# Fitting a minibinder to an ABM domain-containing protein

The surface this binder covers is largely helical, bordered by a loop and a stretch of strand, and it mixes hydrophobic patches with polar and charged side chains. It belongs to an ABM domain-containing protein from Actinomycetes. All structures and binding effects described here are predicted by computation rather than measured in a laboratory.

Target sequence: MILIVLKAQIRPEKRTEWLAGIDRYTQQVRSEPGNISFDYYQNAGDENEFVLVEVFADSAAGDAHVATQHAQEFFPFMATVVAEKPRINYQNLDGDAWSEMAEVTPVD

Starting binder, 78 residues: NGPIEVDVEAVKAIDVTEEELRELERMLERYRSDVFRFMGEADFGSPEDVQTFSRMANGLAAFSPIVEILAEKRRQQQ

The two are predicted to dock like this:
Amino acid sequence: MILIVLKAQIRPEKRTEWLAGIDRYTQQVRSEPGNISFDYYQNAGDENEFVLVEVFADSAAGDAHVATQHAQEFFPFMATVVAEKPRINYQNLDGDAWSEMAEVTPVD
Amino acid sequence: NGPIEVDVEAVKAIDVTEEELRELERMLERYRSDVFRFMGEADFGSPEDVQTFSRMANGLAAFSPIVEILAEKRRQQQ
Repeated sequence: MILIVLKAQIRPEKRTEWLAGIDRYTQQVRSEPGNISFDYYQNAGDENEFVLVEVFADSAAGDAHVATQHAQEFFPFMATVVAEKPRINYQNLDGDAWSEMAEVTPVD
Repeated sequence: NGPIEVDVEAVKAIDVTEEELRELERMLERYRSDVFRFMGEADFGSPEDVQTFSRMANGLAAFSPIVEILAEKRRQQQ
């Protein structure tokens, strides 16, 4: 299983364009057979910091992902909207990255 | 430069040893590492770097399934 966490600082004047672009890209990535999940998050303490959490089935799924037309178009698009080079953490993990948090059960 | 097309039936006809398969897997991992290294160094505002990345990514996407087909064939023969 491939886990990707990407942190991007978005230029404030480009945030509306970024949101439109990342929304479209999210739908495109989620249509890939090897994508398990793709989600983006805005930092509550910094409206211009975004985190992407991406999960792909295996290394082959990740390799196919970077070769898609939508990925190859998205990277140049990111270059136009980021304030600095994004930071990325790429991990190839055994098994599912998610489990239930035993310490917390929602109250009624 | 477009996607590299893989002849799946031609690949299925290839027999590899366990050692040869492990070598192919090491080569694939090194190539993937090189693609990600270039992606981290590239200027995606540069048409030359965009084209270089496209070629590398397409090559990786062709190489990955070749290794998987050969690995699956060996599993089915064992």

The target's helices present D63, Q72 and a nonpolar group that includes V66, A67, F75 and P76. Its loop supplies K85, and its strand I88 and Y90. The binder meets them with helices 2 and 3 and the loop between. Each variant is made from the running best, initially the starting design, and every replacement is in the binder.

## Variant 1

With R to K at position 32, V to S at 50 and A to L at 61, computed binding goes down sharply. R32, in helix 2, forms a salt bridge with target D63. Lysine keeps the charge but has less reach, which may matter, although the variant cannot be placed reliably enough to tell.

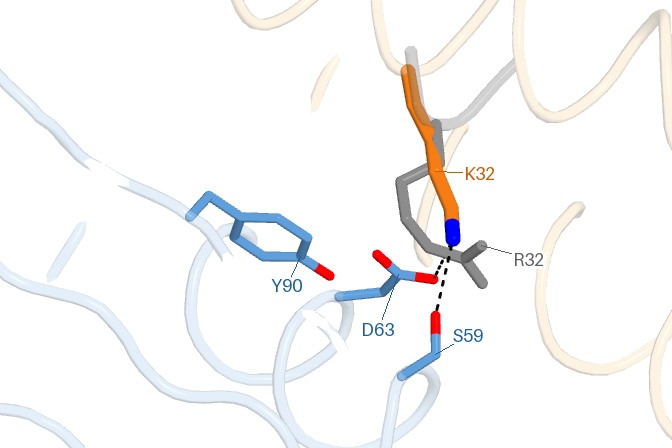
R to K at position 32 beside target S59, D63 and Y90, with the old side chain gray, the new one orange and target residues blue. In every panel, a dashed line is a polar contact in that particular model; the text follows the consensus of the predictions, so the two can differ.

## Variant 2

Combining V to P at position 50 with S to Y at 54 gives a poorer predicted binder. Proline sits more closely against target P76, while tyrosine trades serine's hydrogen bond to target Q72 for packing. Binder A42 gains a backbone hydrogen bond to target K85, so the contacts offer no clear explanation.

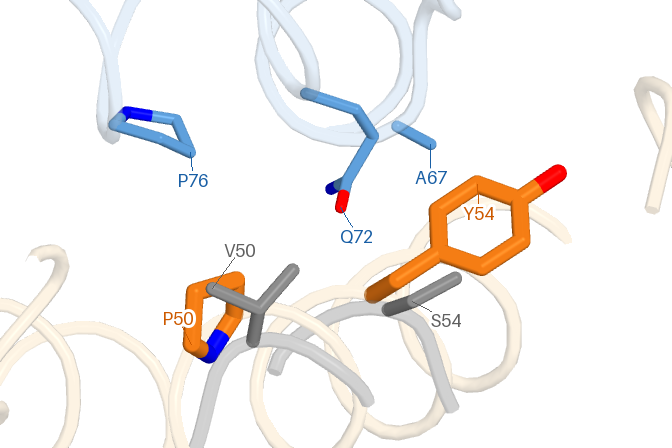
S to Y at position 54 and V to P at 50, with target A67, Q72 and P76.

## Variant 3

Together, F to W at position 36, G to Q at 40 and S to N at 54 are predicted to strengthen binding. The larger ring at 36 keeps target Y90 and also reaches target I4. Q40 retains the backbone hydrogen bond to target K85, and N54 rests against target Q72 without serine's hydrogen bond. Elsewhere, binder R32 meets target S59, and binder A42 adds a backbone hydrogen bond to K85. Broader coverage may explain the gain, and all three replacements enter the running best.

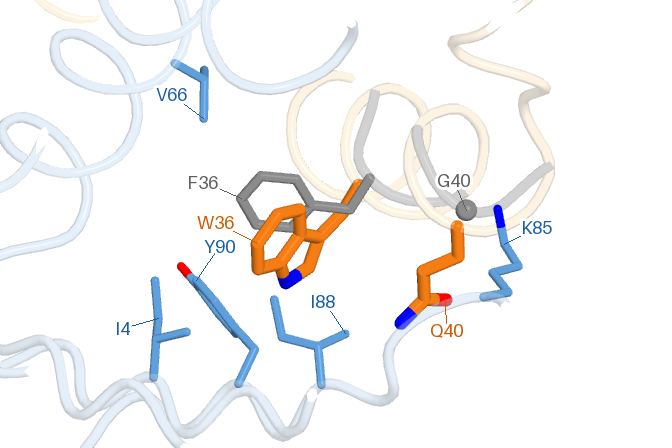
F to W at position 36 and G to Q at 40, with target I4, V66, K85, I88 and Y90.

## Variant 4

After W to L at position 36, R to E at 55 and G to I at 59, computed binding goes up. Leucine stays against target Y90 but gives up target I4, so that contact appears dispensable. Positions 55 and 59 make no lasting target contact before or after, though replacing a flexible glycine may steady helix 3. This variant becomes the running best.

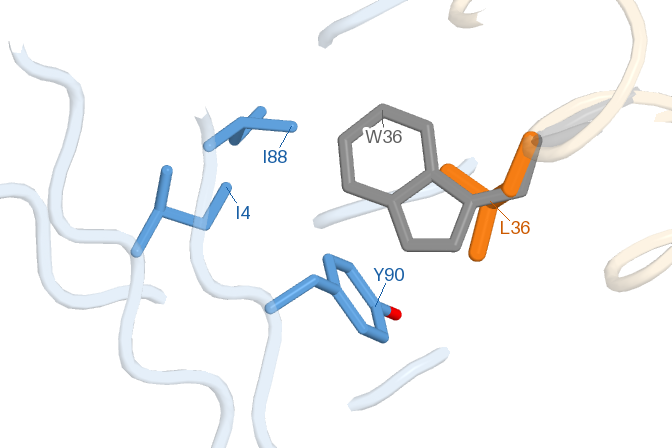
W to L at position 36, near target I4, I88 and Y90.

## Variant 5

The variant with R to T at position 32, F to W at 44 and A to E at 57 is a much poorer predicted binder. Its placement is uncertain, leaving only the old contacts as clues. Threonine cannot reproduce the salt bridge to target D63, and glutamate brings charge where alanine fits against nonpolar target V66 and A67.

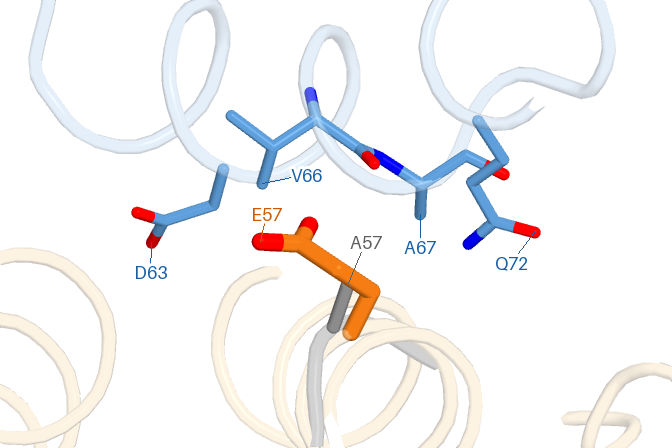
A to E at position 57, overlaid on the earlier design's pose, with target D63, V66, A67 and Q72.

## Variant 6

Changing V to A at position 50, N to K at 54 and S to H at 64 is predicted to weaken binding greatly. Alanine nearly loses target P76, while lysine still lies against target Q72. Histidine keeps the hydrogen bond to target D63 but shifts its packing to target S59 and A60. Binder F53 picks up target V66, yet binder N58 loses its hydrogen bond to Q72, suggesting that helix 3 sits less well.

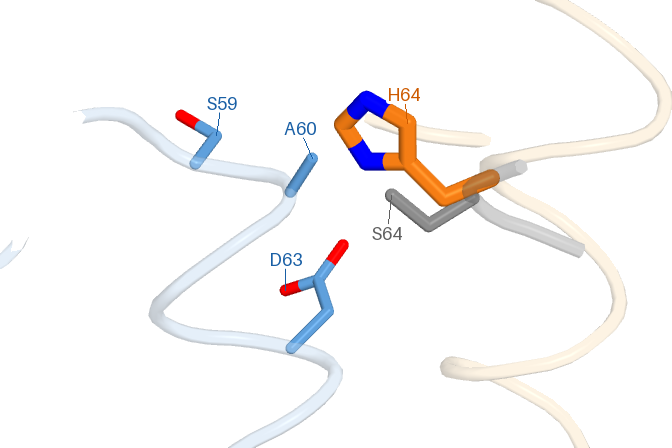
S to H at position 64, with target S59, A60 and D63.

## Variant 7

G to M at position 45 and N to L at 54 send computed binding far down. Methionine, in the loop, makes fuller contact with target A79, and leucine remains against target Q72. One possible cost is that leucine offers a purely hydrocarbon neighbour to that polar amide.

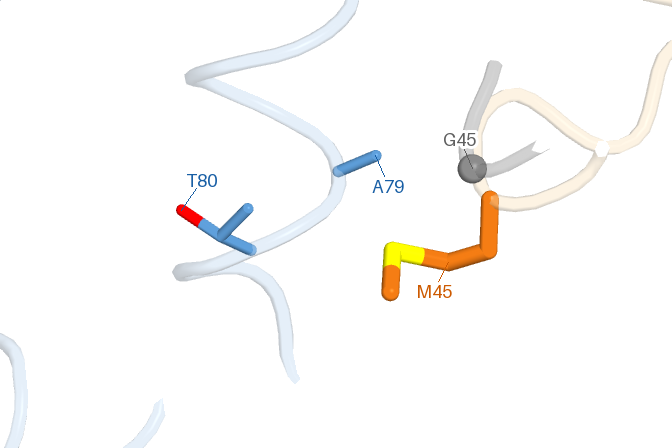
G to M at position 45, beside target A79 and T80.

## Variant 8

E to W at position 41, F to W at 44 and A to R at 61 make a far poorer predicted binder. Position 41 still only grazes target K85, W44 covers target F75 and P76 as phenylalanine does, and arginine settles against target A67. The added bulk may fit badly, but the contacts reveal no specific loss.

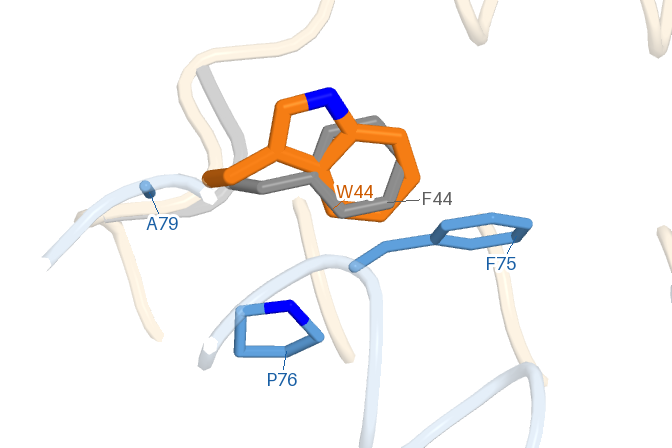
F to W at position 44, with target F75, P76 and A79.

## Variant 9

With L to F at position 36, A to I at 61 and S to H at 64, binding is predicted to weaken severely. No dependable bound arrangement emerges. Phenylalanine already meets target Y90 in the starting design, so suspicion falls more on the enlarged helix 3 residues near target D63.

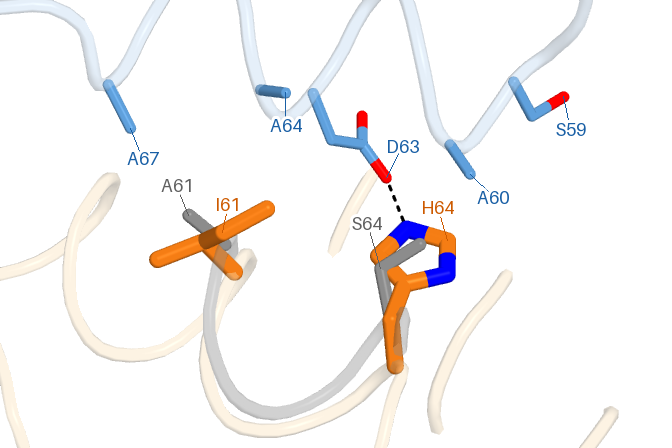
S to H at position 64 and A to I at 61, with target S59, A60, D63, A64 and A67.

## Variant 10

L to R at position 28, A to W at 42 and S to Y at 64 bring computed binding down steeply. The new contacts cannot be trusted. In the running best, L28 only brushes target D63, while little A42 and S64 hydrogen-bond to target K85 and D63 respectively. Large rings could disrupt either close approach.

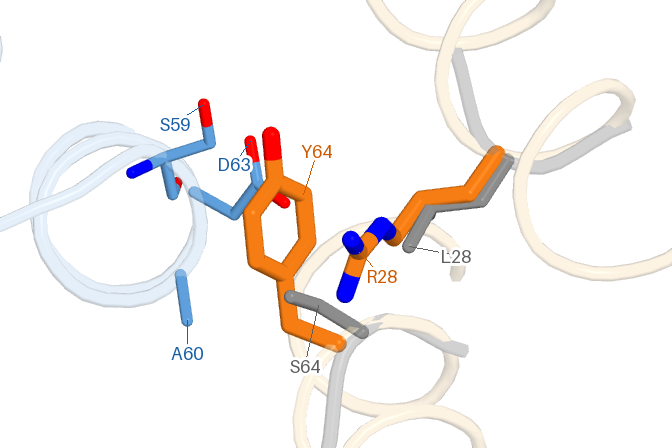
S to Y at position 64 and L to R at 28, overlaid on the earlier design's pose, with target S59, A60 and D63.

## Variant 11

Pairing M to L at position 39 with F to D at 53 is predicted to weaken binding. Leucine preserves contact with target F75, but aspartate hardly reaches that ring. Exchanging an aromatic partner for a short, charged one is the likelier cause.

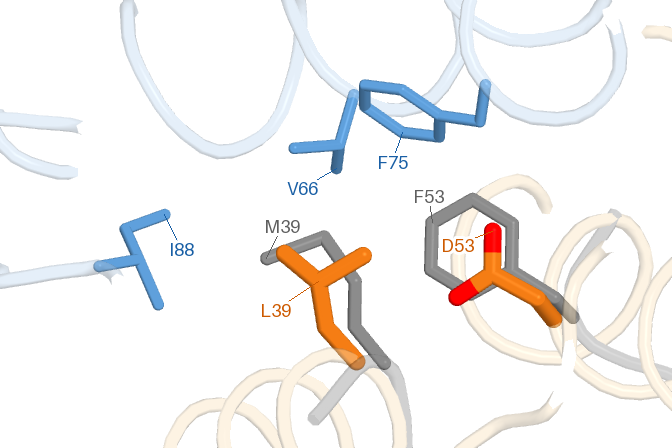
M to L at position 39 and F to D at 53, with target V66, F75 and I88.

## Variant 12

Q to H at position 40 and S to H at 64 yield a much poorer predicted binder. H40 keeps the backbone hydrogen bond to target K85 but loses glutamine's contact with target I88. H64 again hydrogen-bonds to target D63 while leaning on target S59 and A60. Preserving hydrogen bonds seems insufficient when the surrounding fit changes.

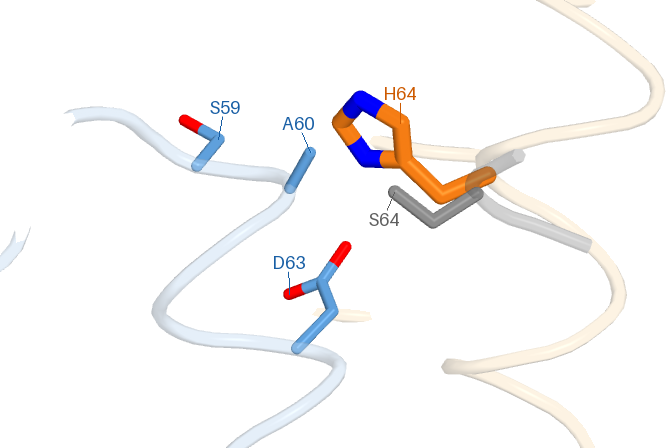
S to H at position 64, near target S59, A60 and D63.

## Variant 13

With Q to K at position 40, E to I at 41 and F to Y at 53, computed binding goes down. I41 stays marginal to target K85, and Y53 keeps target F75. K40, however, loses both the backbone hydrogen bond to K85 and the contact with target I88, perhaps because the two lysines repel.

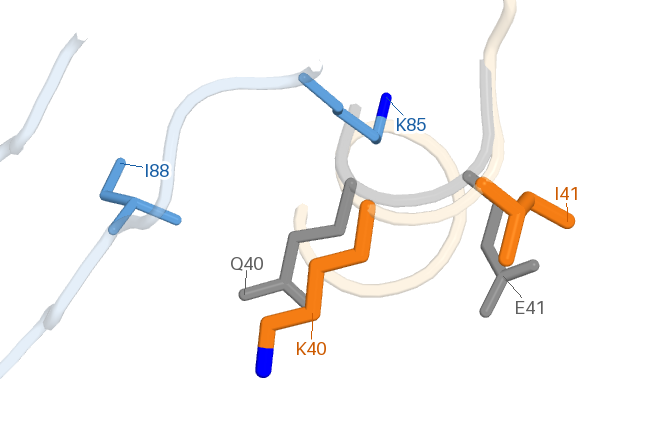
Q to K at position 40 and E to I at 41, with target K85 and I88.

## Variant 14

A to H at position 61 and P to E at 65 produce a better predicted binder. Where alanine only skims the surface, histidine lies against target A64 and A67. Neither residue at 65 holds a target contact, but removing proline may make helix 3 more regular. Either replacement could be responsible, and both join the running best.

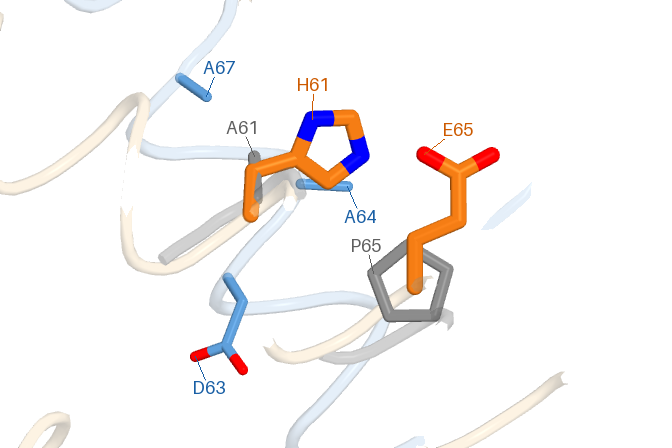
A to H at position 61 and P to E at 65, with target D63, A64 and A67.

## Variant 15

N to Q at position 58 and S to N at 64 are predicted to weaken binding greatly. Glutamine is just one methylene longer, yet it loses the hydrogen bond to target Q72. N64 still bonds to target D63 and adds contact with target A60. The lost bond is a plausible cause, as is extra bulk at 64.

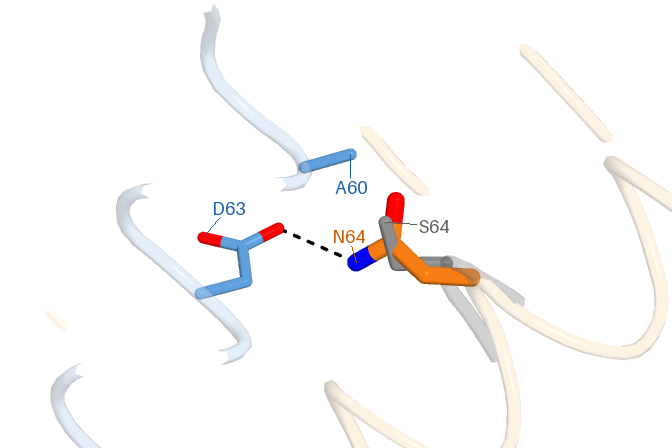
S to N at position 64, beside target A60 and D63.

## Variant 16

After N to K at position 54, H to V at 61 and S to H at 64, computed binding goes down a long way. Lysine stays against target Q72, but valine largely surrenders target A64 and A67. H64 meets target A60 and bonds to target D63. Binder M39, F53 and A57 gain packing, apparently too little to compensate. As in variant 6, which shares K54 and H64, binder N58 loses its hydrogen bond to Q72.

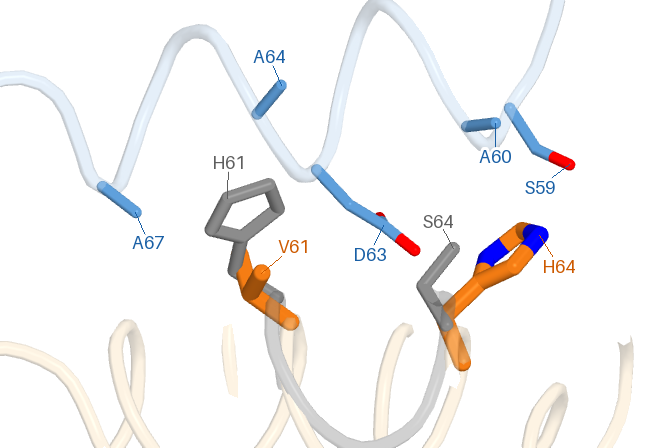
S to H at position 64 and H to V at 61, with target S59, A60, D63, A64 and A67.

## What the target wants from a binder

Variant 14 is the best overall and a far better predicted binder than the start, with a confidently modelled interface. It carries L36, Q40, N54, E55, I59, H61 and E65.

Final sequence: NGPIEVDVEAVKAIDVTEEELRELERMLERYRSDVLRFMQEADFGSPEDVQTFNEMANILHAFSEIVEILAEKRRQQQ

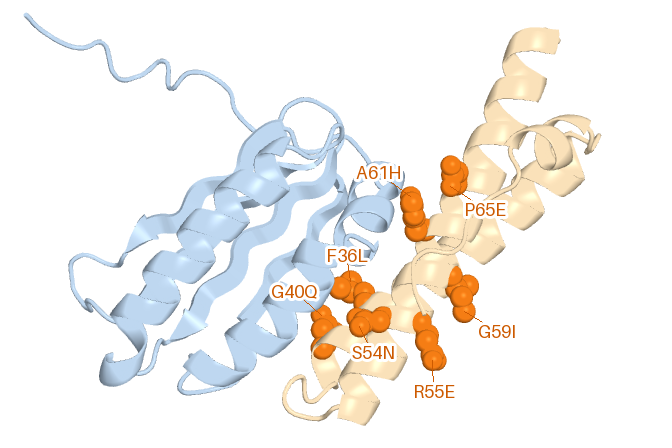
The final complex, with the target pale blue, the binder pale orange and side chains that differ from the start as orange spheres.

Because replacements always come in groups, single-position preferences are inferences. Around target D63, the predictions favor arginine at binder position 32 for the salt bridge, leucine at 60 for packing and a small hydrogen-bonding serine at 64. At target Q72 they favor asparagines at 54 and 58, and at target K85, backbone hydrogen bonds from Q40 and A42.

The nonpolar surface is best served in these models by binder F44 and F53 on target F75, V50 on target P76, L36 on target Y90 and a small A57 on target V66. Histidine at 61 is favored against target A64 and A67, together with helix 3 positions 59 and 65 free of glycine and proline.

The predictions argue against losing binder R32, lengthening N58, or placing charge at 40, 53 or 57. Most consistently, they disfavor enlarging binder S64: every variant that does so is a much poorer predicted binder.